Researcher: The target is a cyanobacterial RelE/ParE family toxin from a type II toxin-antitoxin system. What is its site like?

Modeller: It is mostly loops, rich in aspartate and glutamate, with a tryptophan among them. All structures and outcomes here are computed predictions, not measurements.

Researcher: The target sequence is: MYRVRLQATVYDERKALPGNIRQRMKSLIDSLAKEPRPYNSIELDLEEVDTDWEIRRIRLSMWRVIYAIDEEFQQVAVLAIRKRPPYDYEDISDLLANLE

The starting binder, a nanobody, is: EVQLVESGGGLVQPGGSLRLSCAASGFTFRYFGMSWVRQAPGKGLEWIGRIRRLGRTNYNPSLESLVTISRDNSKNTLYLQMNSLRAEDTATYYCARERQSSRGGGLPGLHYWGQGTTVTVSS

The predicted pose of the binder on its target:
């Protein structure tokens, strides 16, 4: 089982979700403990970002959950819950800086 | 338990080539970046290079023309190809697993190490 953690900003992002989406999002995030790489997730491969973190994205309705897998410690860090935002290299680099 | 076992070392003539292998077990190999490091007798550790989870490589600039790192995720094996070997390449060669939190290559990001395999380059 992986330990699932939310980064500080994700608490606010979750609170801002519509009530029915908030509940479904909680269930989706909790499910990552048993299976952090579900078939409906996509790995983000960012050549310019100098990291070996495994970054994945899952869609729920209009929102995306961006999370990192720390296989060394078997943890999942939820980095962001975003509506269809562009995911460029600068955005992902900023999210990764918060893991420390 | 994480285990890294190097092999392929031995005696080689100057100008020769050698391929070292590192067999990995006790973890899911394809999820981790890997490095090669060497230590010549009486010297400090010298980082050779790394290969990331998805196959991108970075090398110590002083060695880049002499070495090639590759991996075979289906065999849980890391490789180091060395060419045009010289006496100063005599060393114990280690493979190591990188911390996922580390930035770039280099010695500080290496957590688990193998026991090493010795390469001697001599006439």
């Amino acid at each position: 089982m992986y330990r699932v953690r939310l980064q500080a900003t994700v608490y606010d992002e979750r609170k801002a979700l519509p009530g029915n989406i908030r509940q479904r999002m909680k269930s989706l995030i909790d499910s990552l403990a048993k299976e952090p790489r579900p078939y409906n997730s996509i790995e983000l491969d960012l050549e310019e970002v100098d990291t070996d973190w495994e970054i994945r994205r899952i869609r729920l309705s209009m929102w995306r959950v961006i999370y990192a897998i720390d296989e060394e410690f078997q943890q999942v860090a939820v980095l962001a819950i975003r509506k269809r935002p562009p995911y460029d290299y600068e955005d992902i680099s900023d999210l990764l800086a918060n893991l420390e | 338990e994480v285990q890294l076992v190097e092999s392929g070392g031995g005696l080689v003539q100057p100008g020769g080539s050698l391929r070292l292998s590192c067999a990995a077990s006790g973890f899911t190999f394809r999820y981790f970046g890997m490095s090669w490091v060497r230590q010549a007798p009486g010297k400090g550790l010298e980082w050779i290079g790394r290969i990331r989870r998805l196959g991108r490589t970075n090398y110590n600039p002083s060695l880049e023309s002499l070495v090639t790192i590759s991996r075979d995720n289906s065999k849980n094996t890391l490789y180091l190809q060395m060419n045009s070997l010289r006496a100063e390449d005599t060393a114990t060669y280690y493979c190591a697993r990188e911390r996922q939190s580390s930035r770039g290559g280099g010695l500080p990001g290496l957590h688990y190490w193998g026991q090493g395999t010795t390469v001697t380059v001599s006439s």

Numbering runs sequentially along each chain. Where do they meet?

Modeller: The binder's CDR1 aromatics rest against target Arg37, Glu71 and Glu72. Its CDR2 arginines pair with target Glu43, Asp45, Glu47 and Asp50, and CDR3 reaches target Asp50, Trp53, Glu71 and Glu72. Each round changes the running best binder and is compared with it.

Researcher: If I drop aspartate in place of Tyr31, would I miss a better binder?

Modeller: No, drop it; predicted binding declines. Tyrosine lies against target Arg37 and Glu71, and the variant has no reliable pose. Aspartate probably sacrifices that packing while bringing negative charge near Glu71.

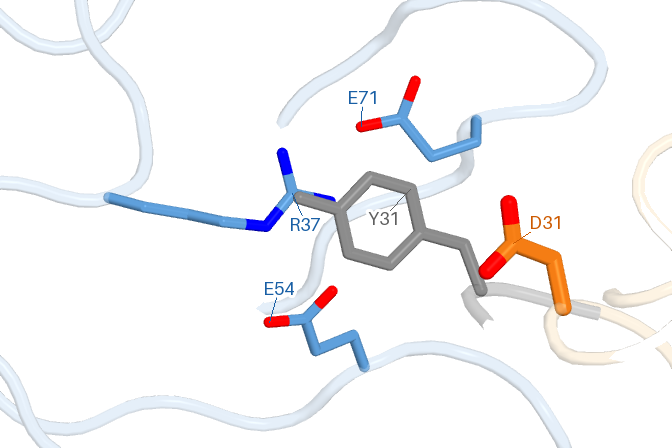
Aspartate (orange) in place of binder Tyr31 (gray), with target Arg37, Glu54 and Glu71 (blue). In every panel, a dashed line is a polar contact in that particular model; some don't hold up in repeat predictions, and the text doesn't count them.

Researcher: Does phenylalanine in place of Gln100 improve or worsen binding?

Modeller: It is predicted to worsen it. Glutamine hydrogen-bonds to the backbone of target Glu71 and Glu72, which a phenyl ring cannot do. That may be why the variant cannot be placed with confidence.

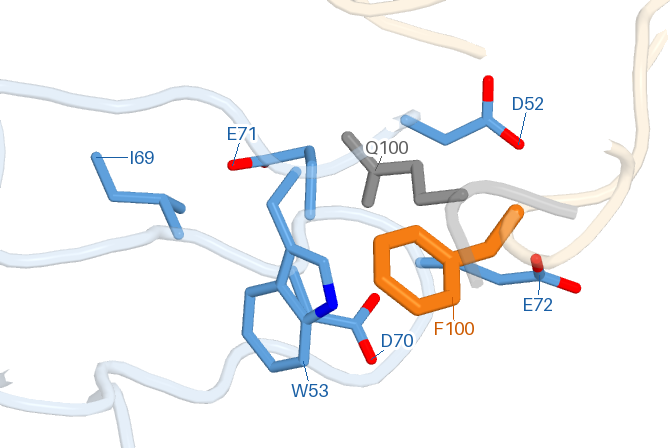
Phenylalanine in place of binder Gln100, with target Trp53, Glu71 and Glu72.

Researcher: Would you expect arginine in place of Gly33 to destabilise the complex?

Modeller: Yes, destabilisation is expected. Glycine only grazes target Asp52, and the variant's pose is uncertain. Despite the complementary charge, there may be no room for arginine.

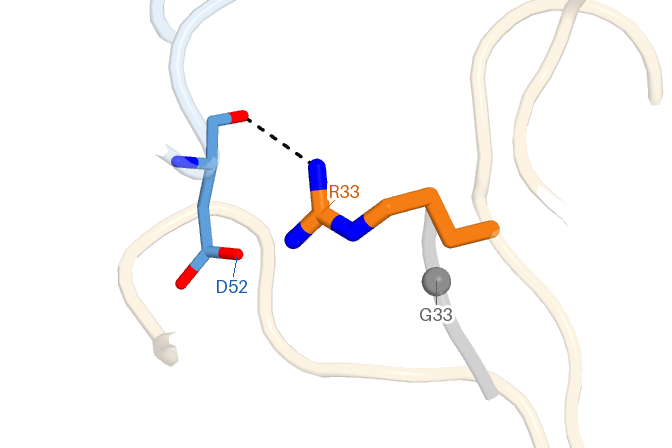
Arginine in place of binder Gly33, with target Asp52.

Researcher: Is binding diminished with histidine in place of Arg53 and glycine in place of Ser101?

Modeller: No, predicted binding is enhanced, and this becomes the running best. Histidine trades arginine's salt bridge to target Glu43 for a hydrogen bond, stays against target Glu54, and adds hydrogen bonding and packing with target Asp52. Glycine gives up serine's packing against target Trp53. Nearby, binder Arg52 settles against target Asp50 and Asp52. A compact ring may suit this spot, but this round cannot separate the changes.

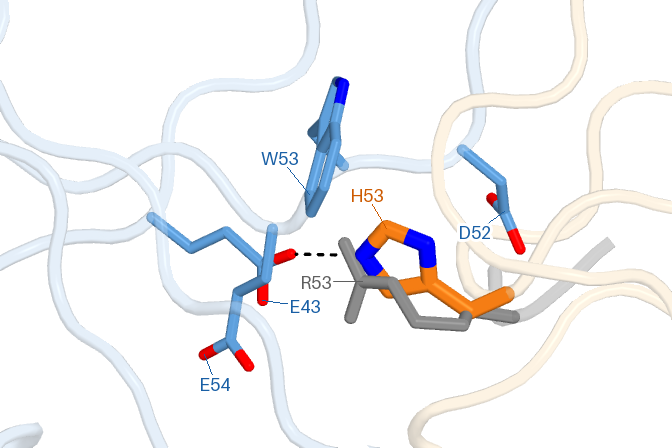
Histidine in place of binder Arg53, with target Glu43, Asp52 and Glu54.

Researcher: Rate threonine in place of Arg52, with alanine in place of Gly101, as positive, negative or null for affinity.

Modeller: Negative, by prediction. Arginine hydrogen-bonds to the target's Val49 backbone and lies along its Asp50 and Asp52, whereas threonine hardly reaches Asp52. Alanine gains packing against target Trp53, but binder Arg103 loses its salt bridge to target Asp50. Either change could be responsible.

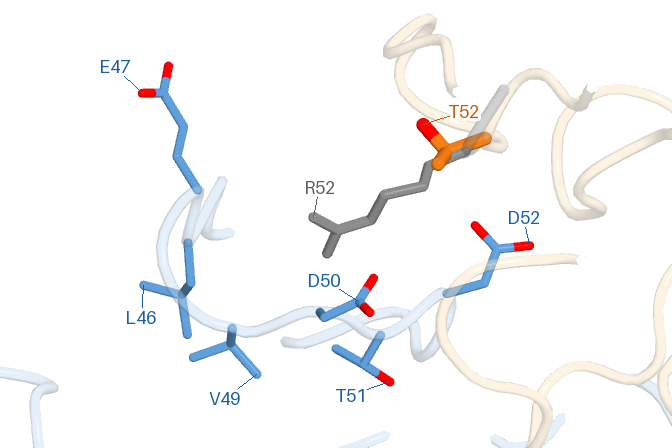
Threonine in place of binder Arg52, with target Val49, Asp50 and Asp52.

Researcher: Would dropping arginine in place of His53 mean missing a better binder?

Modeller: No, modelled binding declines. Arginine forms salt bridges to target Glu43 and Glu54, but loses histidine's side-chain hydrogen bond to target Asp52, and binder Arg103 again loses its bridge. This isolates histidine's advantage and suggests that fit matters more than charge here.

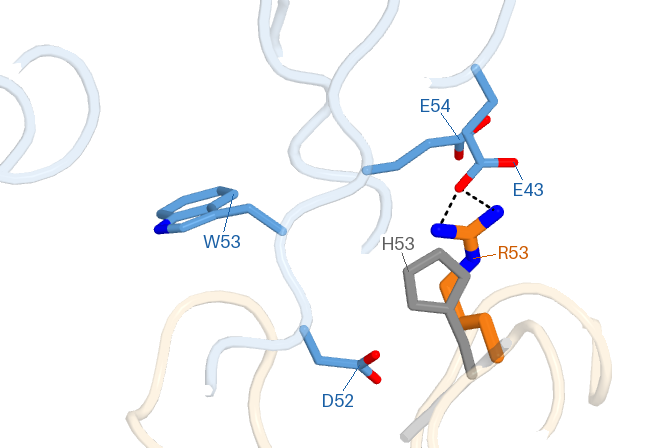
Arginine in place of binder His53, with target Glu43, Asp52 and Glu54.

Researcher: Do histidine in place of Tyr31 and asparagine in place of Gly104 improve or worsen binding?

Modeller: They worsen predicted binding. Histidine keeps tyrosine's packing and adds a hydrogen bond to target Arg37, while asparagine preserves glycine's backbone bond to target Asp50. Binder Arg52 loses its packing against target Asp50 and Asp52, so the cost may be indirect.

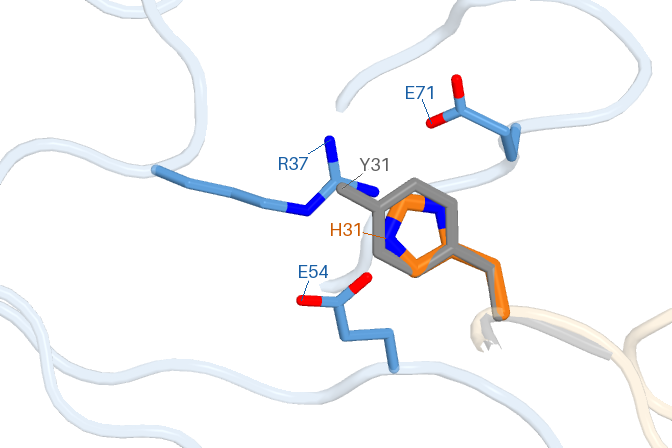
Histidine in place of binder Tyr31, with target Arg37 and Glu71.

Researcher: Would glutamine in place of Arg52, with phenylalanine in place of Gln100, destabilise the complex?

Modeller: Yes, severely in the prediction, and no dependable pose emerges. Both original side chains hydrogen-bond to target backbone, arginine at Val49 and glutamine at Glu71 and Glu72, so the pair may loosen both sides of the site.

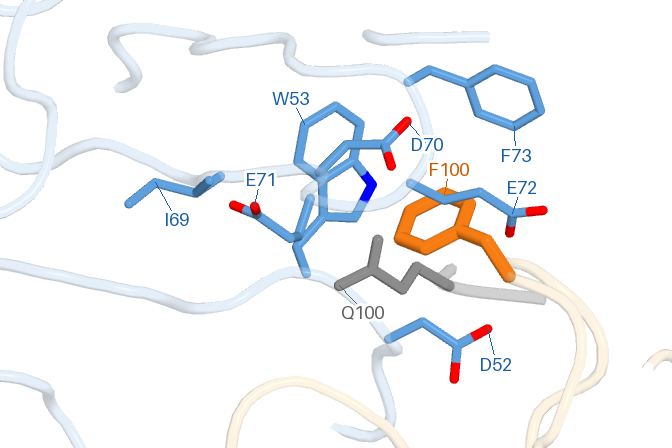
Phenylalanine in place of binder Gln100, with target Trp53, Glu71 and Glu72.

Researcher: Is binding diminished with tyrosine in place of Arg97?

Modeller: Yes, computed binding is diminished. Arginine forms a salt bridge with target Glu72, which neutral tyrosine merely brushes. The lost charge pairing is the likely cost.

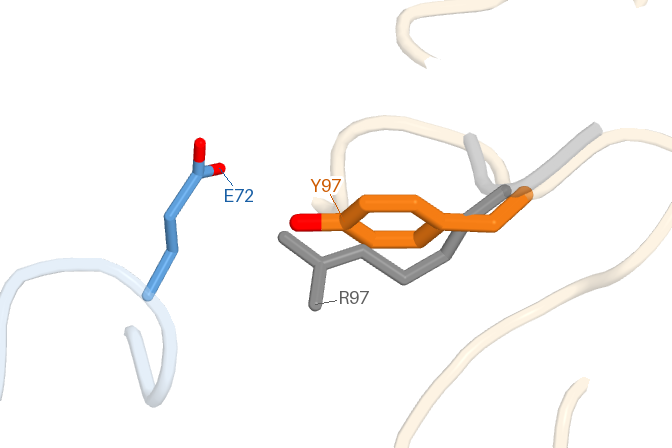
Tyrosine in place of binder Arg97, with target Glu72.

Researcher: How do you rate histidine in place of Ser102 for affinity?

Modeller: Positive, as modelled, so it joins the running best. Serine only skims target Asp50, Thr51 and Asp52, whereas histidine's backbone hydrogen-bonds to that of Asp52. The benefit may therefore come from how the loop sits.

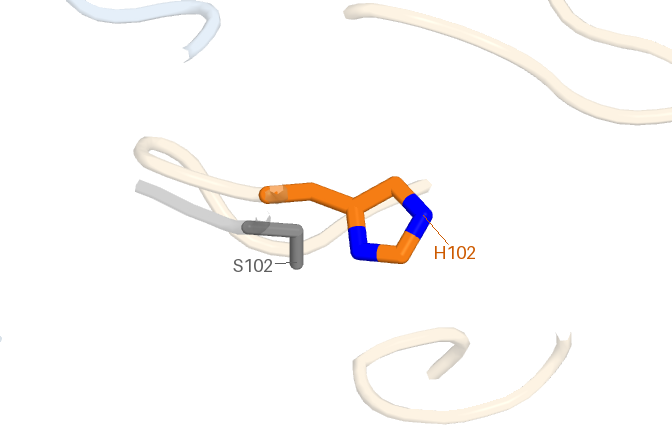
Histidine in place of binder Ser102, with no target residue close enough to draw.

Researcher: Suppose I drop the variant with lysine in place of both Tyr31 and Arg52. Would I miss a better binder?

Modeller: No, predicted binding falls sharply, with no trustworthy pose. Lysine lacks the ring that meets target Arg37 and Glu71, and the flat, branched tip of the arginine that reaches target Val49. Either loss could matter.

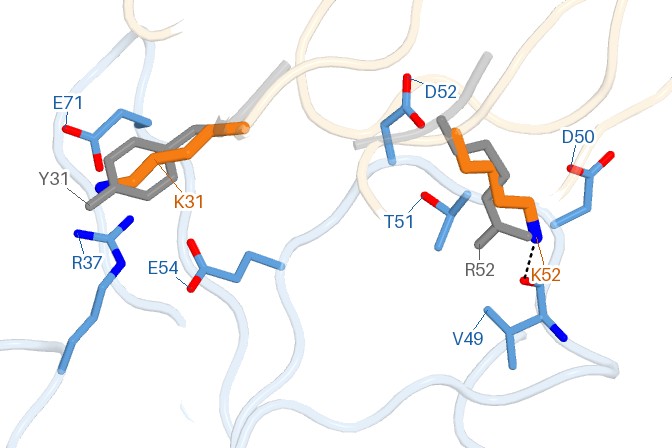
Lysine in place of binder Tyr31 and Arg52, with target Arg37, Val49, Asp52 and Glu71.

Researcher: Does tryptophan in place of Leu54 improve or worsen binding?

Modeller: It greatly worsens modelled binding. Leucine fits against target Glu43 and Asp45. The variant's placement is unresolved, but the larger ring plausibly crowds that loop.

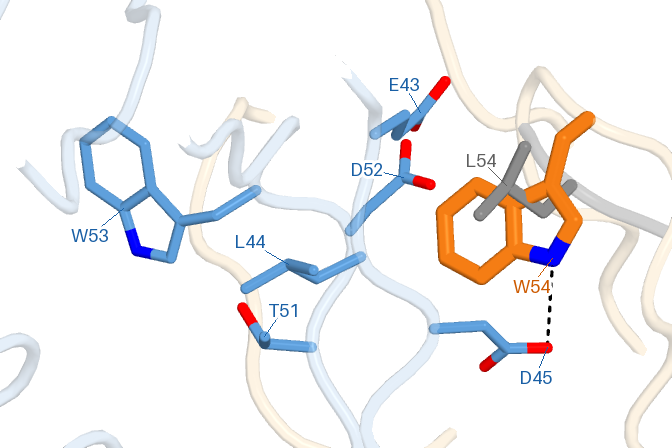
Tryptophan in place of binder Leu54, with target Glu43 and Asp45.

Researcher: Would you expect alanine in place of Gly109 to destabilise the complex?

Modeller: Yes, a large destabilisation is predicted. Neither residue touches the target consistently, yet binder His53 loses its hydrogen bonds and packing with target Asp52, which pairs with binder Arg50 instead. Glycine may permit a CDR3 shape that the interface depends on.

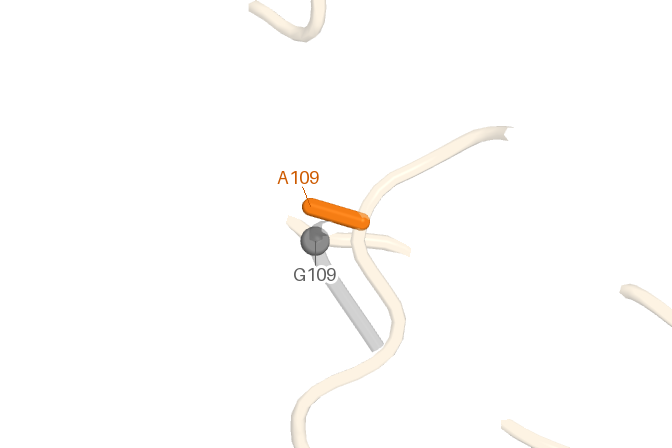
Alanine in place of binder Gly109, with no target residue close enough to draw.

Researcher: Is binding diminished with lysine in place of His53?

Modeller: Yes, predicted binding is greatly diminished, and the pose is uncertain. A flexible amine probably cannot reproduce the ring's hydrogen bonding and packing among target Glu43, Asp52 and Glu54.

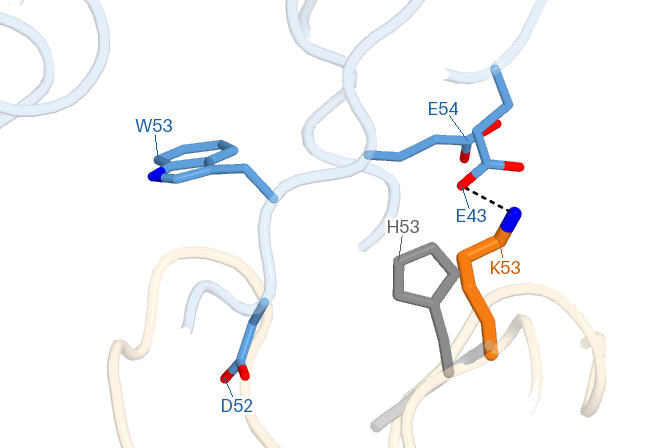
Lysine in place of binder His53, with target Glu43, Asp52 and Glu54.

Researcher: Rate arginine in place of His53, now that the binder carries His102.

Modeller: Negative for predicted affinity. Arginine bridges to target Glu43 and bonds to the target's Trp53 backbone. However, histidine's side-chain bond to target Asp52 disappears, as does the bridge between binder Arg103 and target Asp50, again suggesting a poorer fit.

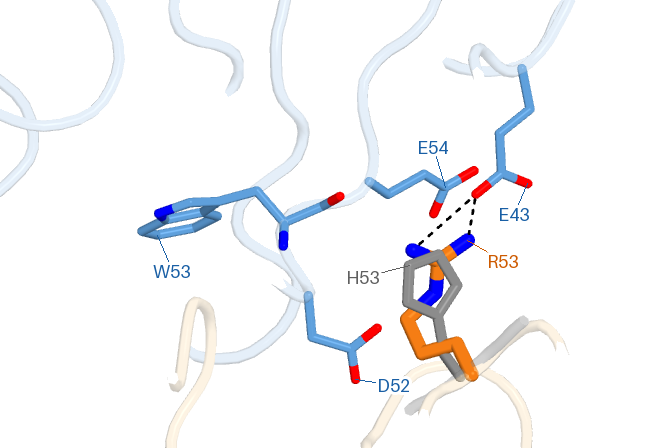
Arginine in place of binder His53, with target Glu43, Asp52 and Trp53.

Researcher: If I drop asparagine in place of Gln100, would I miss a better binder?

Modeller: Yes, keep it; it is predicted to bind far better and becomes the running best. Both amides rest against target Trp53, Asp70 and Glu71 and bond to the backbone of target Glu71 and Glu72, so the contacts do not explain the gain. Perhaps the shorter side chain gives up less freedom on binding.

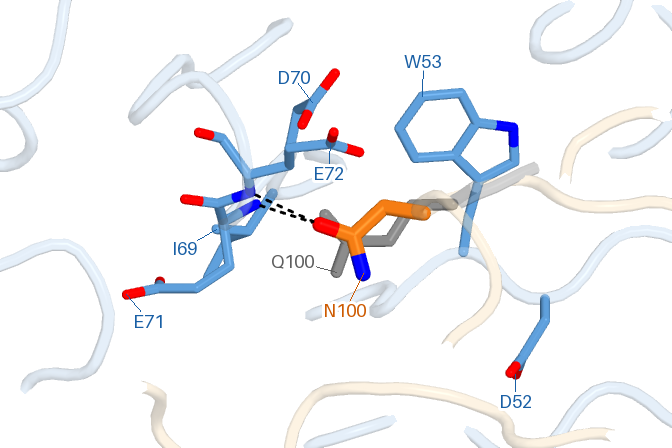
Asparagine in place of binder Gln100, with target Trp53, Asp70, Glu71 and Glu72.

Researcher: Does lysine in place of Asn100 improve or worsen binding?

Modeller: It makes computed binding far worse. Lysine gains a salt bridge and a hydrogen bond with target Asp52 but abandons the backbone of target Glu71 and Glu72. Together with phenylalanine's result, this suggests that the position favors an amide.

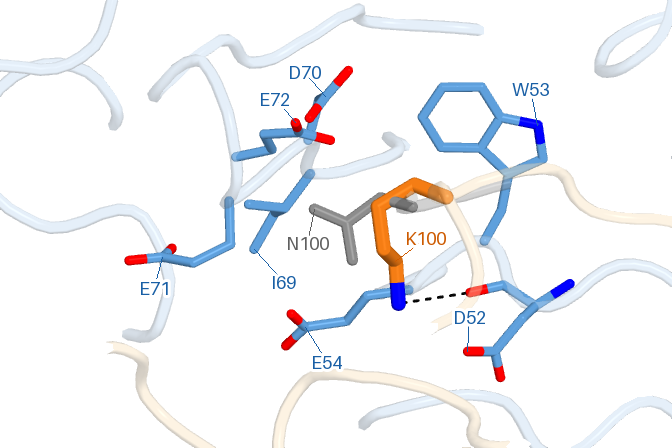
Lysine in place of binder Asn100, with target Asp52, Glu71 and Glu72.

Researcher: Would histidine in place of Arg97 destabilise the complex?

Modeller: Yes, strong destabilisation is expected, with no convincing pose. Shorter and mostly neutral, histidine probably cannot maintain arginine's salt bridge to target Glu72.

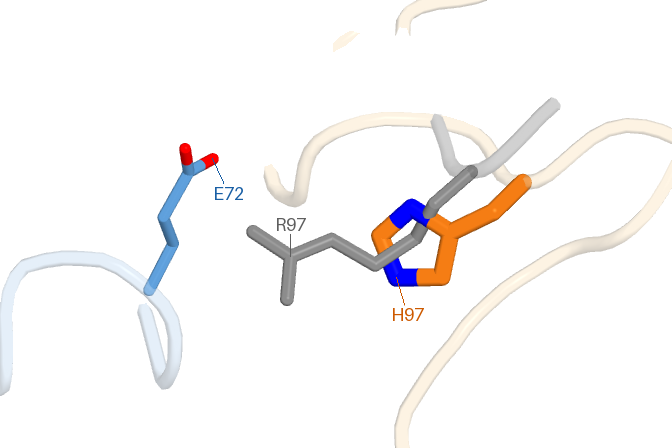
Histidine in place of binder Arg97, with target Glu72.

Researcher: Is binding diminished with histidine in place of Tyr31 and tryptophan in place of Arg56?

Modeller: Yes, predicted binding drops steeply, and the variant cannot be reliably placed. Tyrosine meets target Arg37 and Glu71, while arginine forms salt bridges to target Asp45 and Glu47 that tryptophan cannot make. Both changes may contribute.

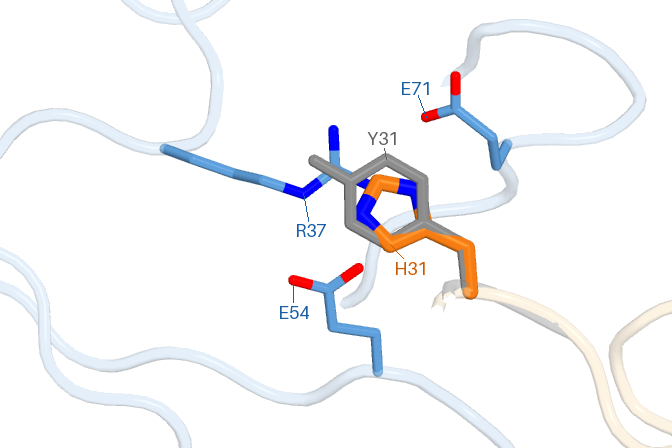
Histidine in place of binder Tyr31, laid onto the earlier design's pose, with target Arg37 and Glu71.

Researcher: Which design is best overall?

Modeller: The one carrying His53, Asn100, Gly101 and His102. It is predicted to bind far better than the start, with a confidently modelled interface.

Its sequence is: EVQLVESGGGLVQPGGSLRLSCAASGFTFRYFGMSWVRQAPGKGLEWIGRIRHLGRTNYNPSLESLVTISRDNSKNTLYLQMNSLRAEDTATYYCARERNGHRGGGLPGLHYWGQGTTVTVSS

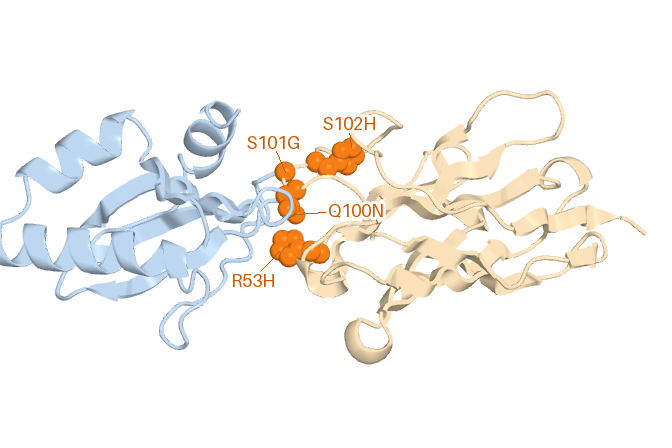
The final complex, with the target pale blue, the binder pale orange and side chains that differ from the start as orange spheres.

Researcher: What does this target want from a binder?

Modeller: The predictions favor compact hydrogen-bonding side chains at the centre: binder His53 against target Glu43 and Asp52, and binder Asn100 against the backbone of target Glu71 and Glu72. They also favor a CDR3 whose backbone, at Gly101 and His102, pairs with that of target Asp52.

Around that centre, they favor keeping binder Arg97 for target Glu72 and a moderately sized hydrophobic side chain at binder Leu54. Binder Tyr31 supplies aromatic packing, while Arg52 and Arg56 hold the target loop from Asp45 to Asp52, though the evidence for those arginines comes from paired changes.

They disfavor an acid at binder position 31, bulky rings at 54 and 100, and the replacements tried for glycines 33 and 109. Although the site is acidic, extra positive charge at binder positions 33, 53 or 100 lowers predicted binding, so shape and hydrogen-bond geometry appear to come first.